# Editing a minibinder against the TIGD2 DDE-1 domain

The target was the DDE-1 domain of human Tigger transposable element-derived protein 2 (TIGD2): LQPEQIYGADQTGLFWKCLPSRTLTLETDQSTSGCRSSRERIIIMCCANATGLHKLNLCVVGKAKKPRAFKGTDLSNLPVTYYSQKGAWIEQSVFRQWFEKYFVPQVQKHLKSKGLLEKAVLLLDFPPARPNEEMLSSDDGRIIVKYLPPNVTSLIQPMSQGVLATVKRYYRAGLLQKYMDEGNDPKIFWKNLTVLDAIYEVSRAWNMVKSSTITKAW

The starting design was a 68-residue minibinder: EVMVKDMKTDEEFLAWLKGNYPEVYALLEEKAKREGKEVVPLPTDVKFIRDTLAFAQEMDEKERKGLQ

Predicted complex (target, then binder):
Amino acid sequence: LQPEQIYGADQTGLFWKCLPSRTLTLETDQSTSGCRSSRERIIIMCCANATGLHKLNLCVVGKAKKPRAFKGTDLSNLPVTYYSQKGAWIEQSVFRQWFEKYFVPQVQKHLKSKGLLEKAVLLLDFPPARPNEEMLSSDDGRIIVKYLPPNVTSLIQPMSQGVLATVKRYYRAGLLQKYMDEGNDPKIFWKNLTVLDAIYEVSRAWNMVKSSTITKAW
Amino acid sequence: EVMVKDMKTDEEFLAWLKGNYPEVYALLEEKAKREGKEVVPLPTDVKFIRDTLAFAQEMDEKERKGLQ
């Protein structure tokens, strides 16, 4: 396989409003170590090939099936693929749906446009401990998922965490720029920020990631 | 990694910001010129940026530790 046919993905939580949780939550830090401030947290997953020439739209997972912020918005026009899950994390069912309905078709289209065989591998961190992990592949078996062992992950995949850190940095810089441009009171700025705004900002942040940043991460 | 929450003064924070977020520092200066008599960052803007980045760093650390 050529580098253009080798894909990686990684995920992180993103607090899309940068406000502290309630003071009470902070005061009970010991008891809240298992407590989640989940109302302002989404999951983002980035995915790109080793050349960085194919950056797929971010996958965003939130709790709400139809967030109020999406009112009047056609989900097919979002700059991300949006999924909902009660715990707002990427469980196997969300990942399978994303893989089959978005990743495979997008990769096939890209490789066809490059004149390459529509064969690829998606390299992932070792999944949470499971005795039998379902193999994921395209219908023709040419696009597959491979899970890396934990010891290999530390040697090969640190660039994925670096890429996500870069996305978060761009997201936060973009929010700060928006604040500076609007001139609003801080409370008004955060009150008016919607998850739709956050989706556009994090998508813009992902678009700012250079292919050279991605290739260096490999 | 230098944590914003451990900084003692706004001067220390601004020096760090200039090095780590030069684009935001430039906007901060430009806004100060527009709204002030001198190129001195507005205290409310400095507080907003400092609080925002301190929160962001704390949340990033929680994500690395697997806390939520």

The site combined a hydrophobic helical surface (target L176, Y179, M180, P186, F189 and W190), a basic cluster (K168, R169 and R172), and strands and loops around F15, C18 and R41. The binder's third helix ran across all three regions, while its second helix lay against target A173, L176, Q177 and M180.

All structures and binding effects described here were predicted computationally, and none was measured. Each step edited the working design, meaning the best binder so far, and was judged against it.

## 1. Positions 44 and 51

T to I at position 44 and D to S at position 51 gave a predicted gain, and both entered the working design. In the binder's third helix, T44 had only grazed target Y179, whereas I44 packed against target P186 in a shifted pose. Position 51 had no stable contact before or after. Better hydrophobic coverage may have helped, although neither edit was tested alone.

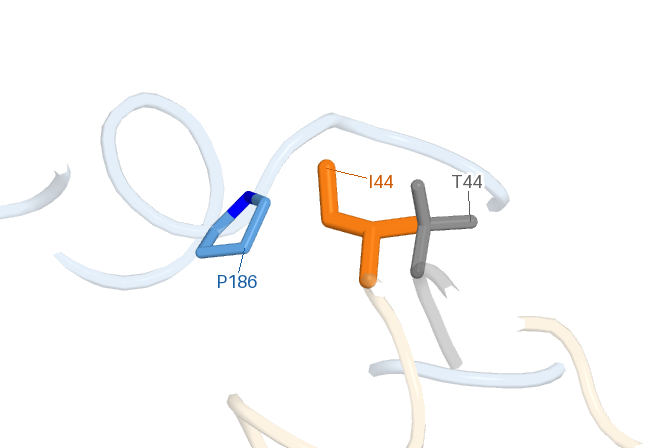
T to I at position 44 beside target P186, with the old side chain gray, the new one orange and the target blue. Dashes in these pictures mark polar contacts in a single prediction; only those that persist from model to model count as bonds in the text.

## 2. Positions 23 and 55

E to W at position 23 and F to V at position 55 caused a large predicted loss and were discarded. Binder E23 had formed a salt bridge with target R169, and binder F55 had rested on target F15, C18 and C35. The edited binder could not be placed reliably, so losing the charge pair or the aromatic ring was only a possible explanation.

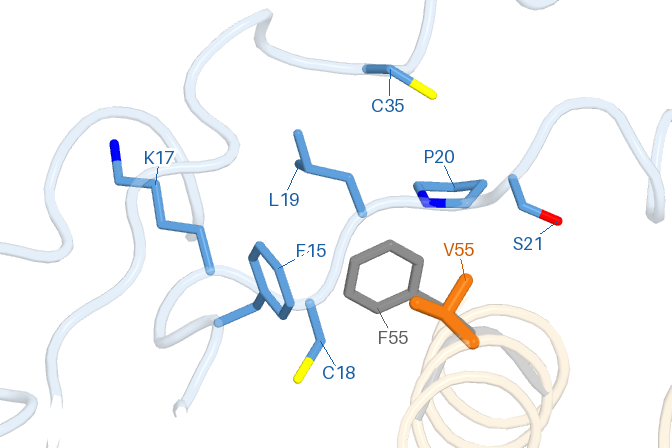
F to V at position 55, with target residues including F15, C18 and C35.

## 3. Positions 28, 56 and 65

With L to M at position 28, A to G at position 56 and K to L at position 65, predicted affinity rose, and all three were kept. Binder M28 still touched target M180, and position 65 still had no lasting partner. Where binder A56 had packed against target R172, G56 made a backbone hydrogen bond, and binder L53 also reached that arginine. Removing a methyl group may have let it approach the helix, but the edits' contributions could not be separated.

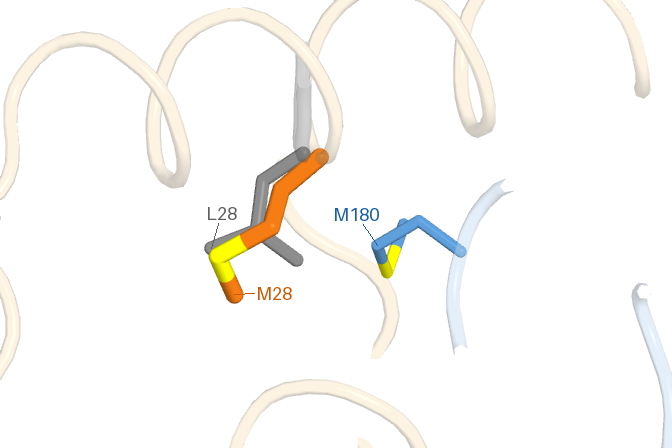
L to M at position 28 beside target M180.

## 4. Positions 48, 59 and 68

F to Y at position 48, M to W at position 59 and Q to W at position 68 left predicted affinity about the same, and none was kept. The pose moved, and binder Y48 lost target F189 and W190 while gaining P20. Binder W59 added a hydrogen bond to the target G13 backbone, and binder W68 reached target R36. These additions may have offset poorer aromatic packing.

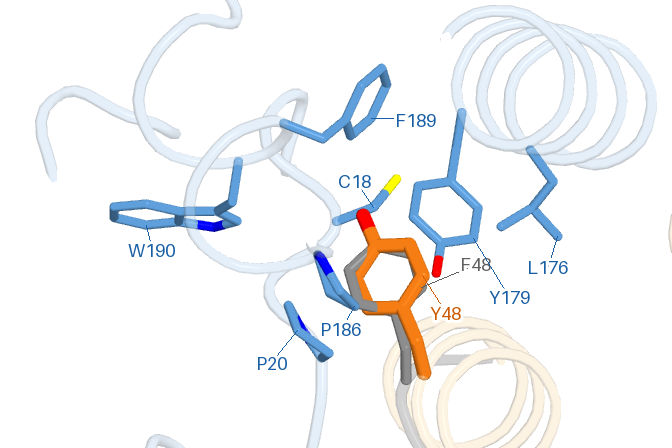
F to Y at position 48, with target P20, L176, Y179, P186, F189 and W190.

## 5. Position 41

P to N at position 41 brought a slight predicted gain and joined the working design. Neither residue in this binder loop held a contact with the target, and binder D45 lost its packing against target M180. The contacts did not explain the improvement.

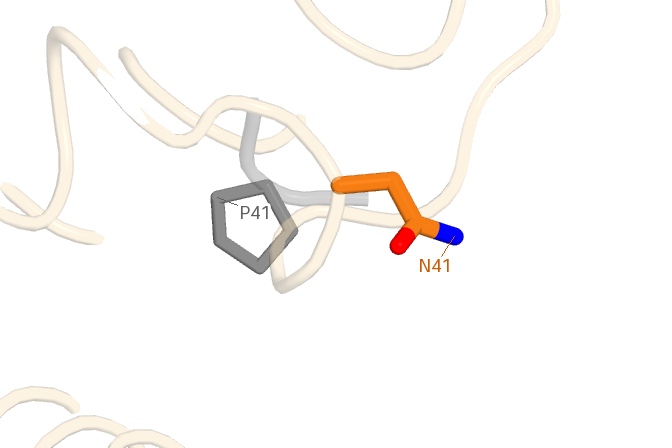
P to N at position 41, with the old binder overlaid on the new pose and no target residue near enough to draw.

## 6. Position 52

T to F at position 52 made little difference to predicted affinity, so threonine stayed. Binder T52 had touched target L176 and W190, and the ring retained both while adding target R172 and L175. The position evidently had room for a larger side chain, but extra contacts did not amount to a better design.

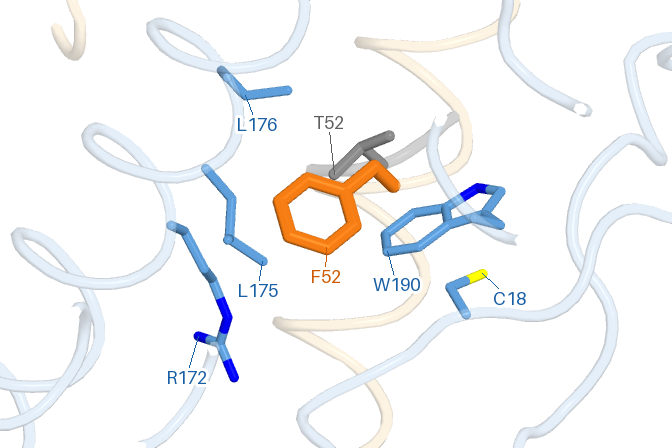
T to F at position 52 among target C18, R172, L175, L176 and W190.

## 7. Positions 5, 23 and 60

After K to Y at position 5, E to D at position 23 and D to Y at position 60, predicted affinity fell, and the edits were dropped. Binder D60 had formed salt bridges with target K168 and R172, whereas Y60 simply lay against target A165. Binder Y5 gained a hydrogen bond to target D29, and position 23 stayed marginal. Removing an acid from the basic cluster was a plausible cost, though not an isolated one.

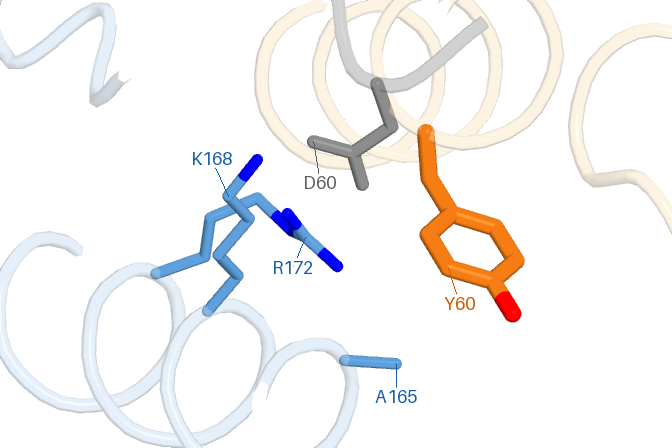
D to Y at position 60 near target A165, K168 and R172.

## 8. Positions 20, 55 and 63

N to A at position 20, F to M at position 55 and E to A at position 63 produced a predicted loss and were set aside. Binder A20 preserved the backbone hydrogen bond to target R169. In a shifted pose, binder M55 touched only target C18 and L19, where the ring had spanned F15, C18, C35, R36 and S37. Binder A63 gave up a salt bridge to target R41 and a hydrogen bond to target G13. Either disruption could have mattered.

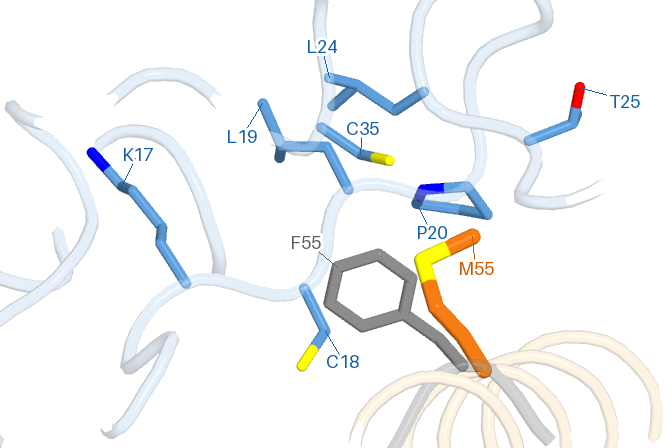
F to M at position 55, with target residues including C18, L19 and C35.

## 9. Positions 48 and 55

F to V at position 48 with F to W at position 55 held predicted affinity roughly level, and the working design stood. Binder V48 retained target Y179 and P186 but no longer reached L176, F189 or W190. Binder W55 covered target F15, K17, C18 and C35. Tryptophan may have compensated for the smaller valine, or the ring at position 48 may have mattered less than its contacts suggested.

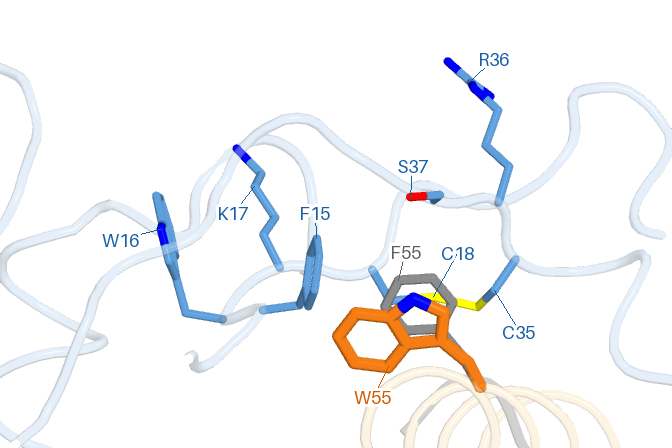
F to W at position 55 among target residues including F15, K17, C18 and C35.

## 10. Position 68

Q to Y at position 68 was essentially neutral for predicted affinity and was not adopted. The binder's terminal glutamine had only brushed target F15. Tyrosine packed there and made hydrogen bonds to target S38 and, through the backbone, R41. However, binder F55 lost target F15, R36 and S37, suggesting that one set of contacts had been traded for another.

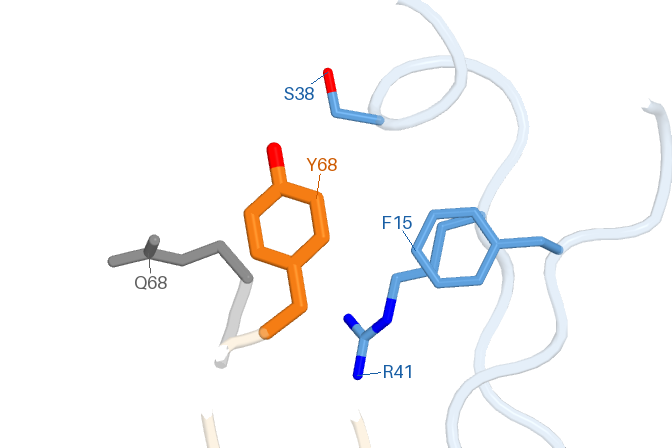
Q to Y at position 68 with target F15, S38 and R41.

## 11. Position 21

Y to E at position 21 yielded no clear predicted gain or loss, so tyrosine remained. Binder Y21 had leaned on target R169 and A173, which E21 scarcely reached, and binder N20 lost its backbone hydrogen bond. New hydrogen bonds from binder E23 and E63 may have compensated. Placing an acid near an arginine did not by itself create a salt bridge.

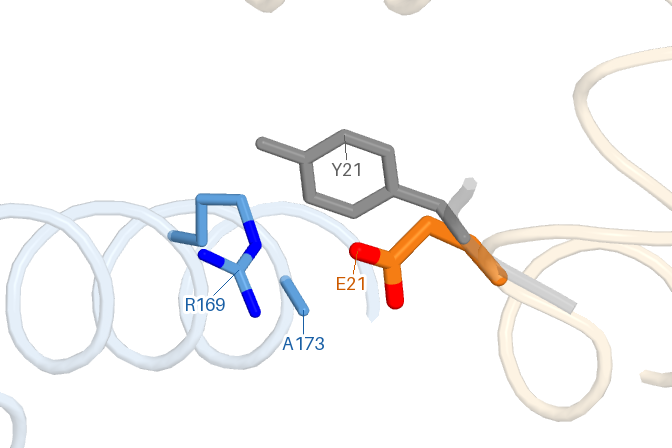
Y to E at position 21 beside target R169 and A173.

## 12. Positions 5, 55 and 63

K to S at position 5, F to N at position 55 and E to A at position 63 led to a slight predicted loss and were not kept. Binder N55 hydrogen-bonded to the target C18 backbone but lost target F15 and C35, while binder A63 again lacked the bridge to target R41. Position 5 had little contact to lose. A new salt bridge from binder E58 to target R39 may have softened the cost.

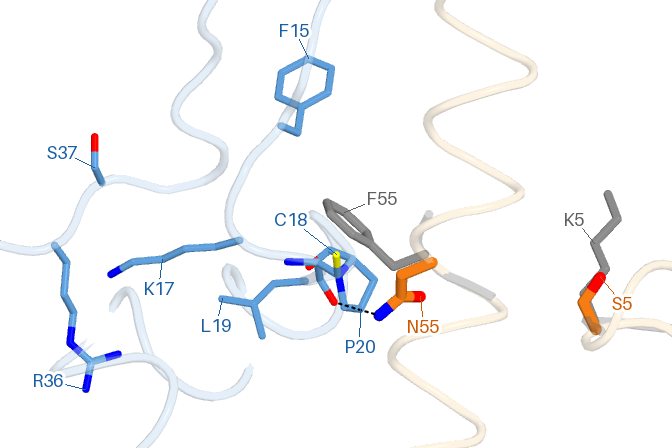
F to N at position 55 and K to S at position 5, with target residues including F15, C18, L19 and P20.

## 13. Positions 44 and 48

With I to M at position 44 and F to Y at position 48, predicted affinity fell, and both were rejected. Binder position 44 exchanged target P186 for L24. Binder Y48 gained target L19 and P20 but lost L176, F189 and W190. Both side chains thus lost some hold on the hydrophobic surface. Since tyrosine had appeared in the neutral step 4, its effect could not be judged apart from its companions.

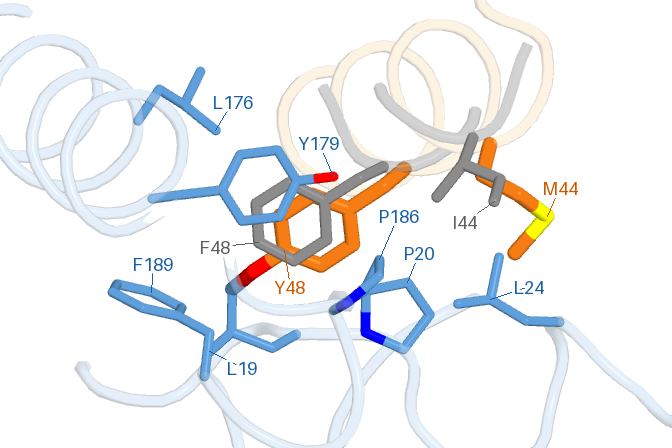
F to Y at position 48 and I to M at position 44, with target residues including L19, L24, Y179 and P186.

## 14. Position 45

D to Y at position 45 left predicted affinity nearly unchanged and was not carried forward. Binder D45 had hydrogen-bonded to target Y179, while Y45 packed against target Y179 and M180 without that bond. Binder F55 also lost target C35, R36 and S37, so the changes may have cancelled out.

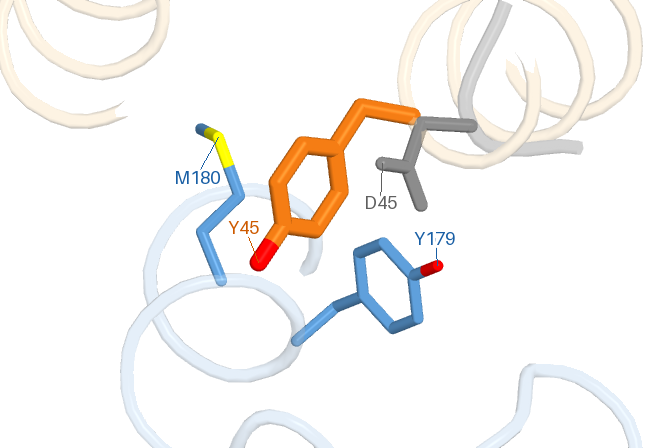
D to Y at position 45 beside target Y179 and M180.

## 15. Positions 20, 24 and 52

N to E at position 20, V to I at position 24 and T to W at position 52 made predicted affinity fall sharply, and all were discarded. Binder E20 formed a salt bridge with target R169, and binder I24 exchanged target A173 for Q177. Binder W52 lost target L176, the pose shifted, and binder F48 came away from target L176 and W190. Tryptophan may have been too bulky where phenylalanine had fitted, although the other edits could have contributed.

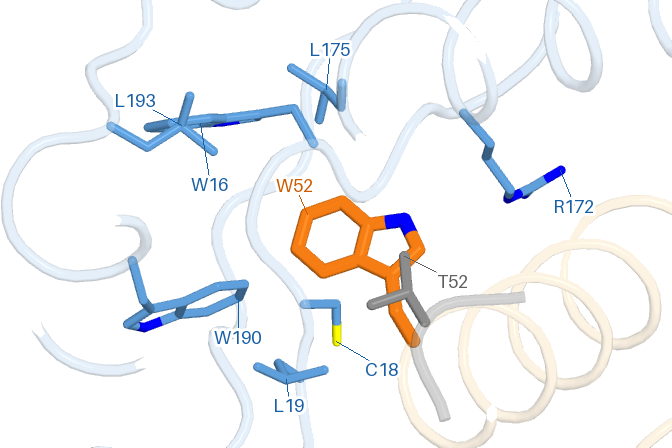
T to W at position 52, with target residues including L19, L175 and W190.

## 16. Positions 24 and 28

V to I at position 24 and M to W at position 28 resulted in a large predicted loss, leaving the working design unchanged. Binder I24 added target M180 to its contacts, binder W28 stayed on that methionine, and binder L27 lost it. Two enlarged side chains may have crowded the second helix. Isoleucine at position 24 was shared with step 15, making it suspect, but it was never tried alone.

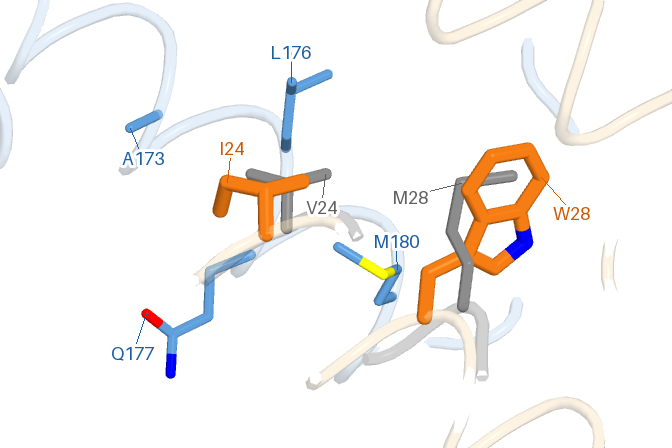
V to I at position 24 and M to W at position 28, with target A173, L176, Q177 and M180.

## 17. Positions 44 and 52

After I to F at position 44 and T to L at position 52, predicted affinity was about where it had been, and neither was kept. Binder L52 added target R172 and L175, as phenylalanine had. Binder F44 lost target P186 and only skimmed Y179, so the proline contact appeared dispensable in this combination.

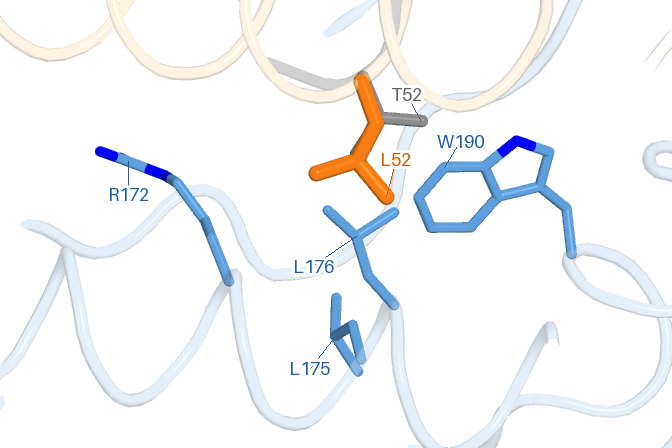
T to L at position 52 among target R172, L175, L176 and W190.

## 18. Positions 54 and 59

A to T at position 54 and M to L at position 59 gave a predicted loss and were dropped. Binder T54 added target T32 to its contact with S33, while binder L59 kept target F15 but lost S37. Binder T52 and L53 also lost target W190 and R172, respectively. The branched replacements may have disturbed packing along the helix.

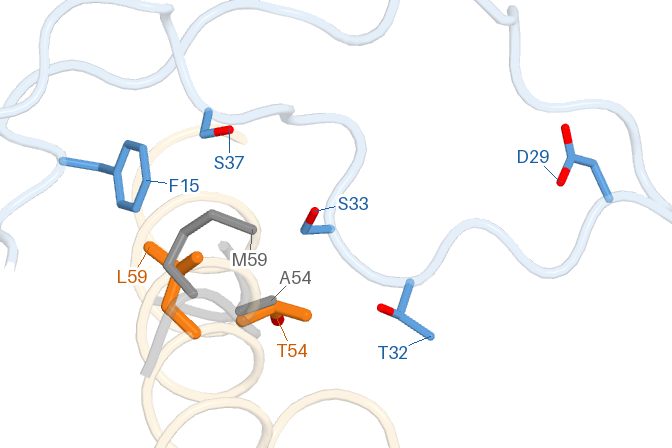
M to L at position 59 and A to T at position 54, with target F15, D29, T32, S33 and S37.

## The final design and what the target favored

The best design emerged from step 5, with a large predicted gain over the start: EVMVKDMKTDEEFLAWLKGNYPEVYALMEEKAKREGKEVVNLPIDVKFIRSTLAFGQEMDEKERLGLQ

It carried M28, N41, I44, S51, G56 and L65, accumulated in steps 1, 3 and 5.

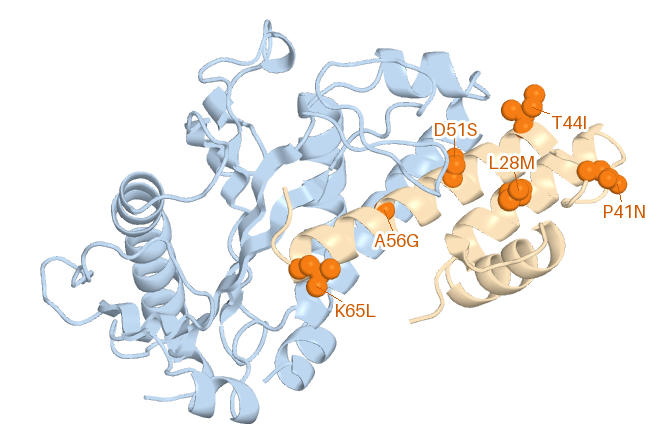
The whole final complex, with the target pale blue, the binder pale orange and side chains that differ from the start as orange spheres.

The predictions favored a third helix matched to each region it crossed. Binder I44, F48, I49, T52 and L53 covered the hydrophobic surface, with phenylalanine or leucine also tolerated at position 52. A small residue at position 56 and an acid at position 60 appeared to suit the basic cluster. Toward the strands and loops, the favored pattern was an aromatic ring at position 55, methionine at position 59 and an acid at position 63 facing target R41. In the second helix, moderately sized hydrophobic residues at positions 24, 27 and 28 covered target L176 and M180.

The predictions disfavored combinations that removed the ring at position 55 or the acids at positions 60 and 63, enlarged positions 24 and 28, or put tryptophan at position 52. Because those edits came in groups, each warning remained an inference. Added contacts alone often brought no predicted gain, and the favored binder engaged all three regions at once.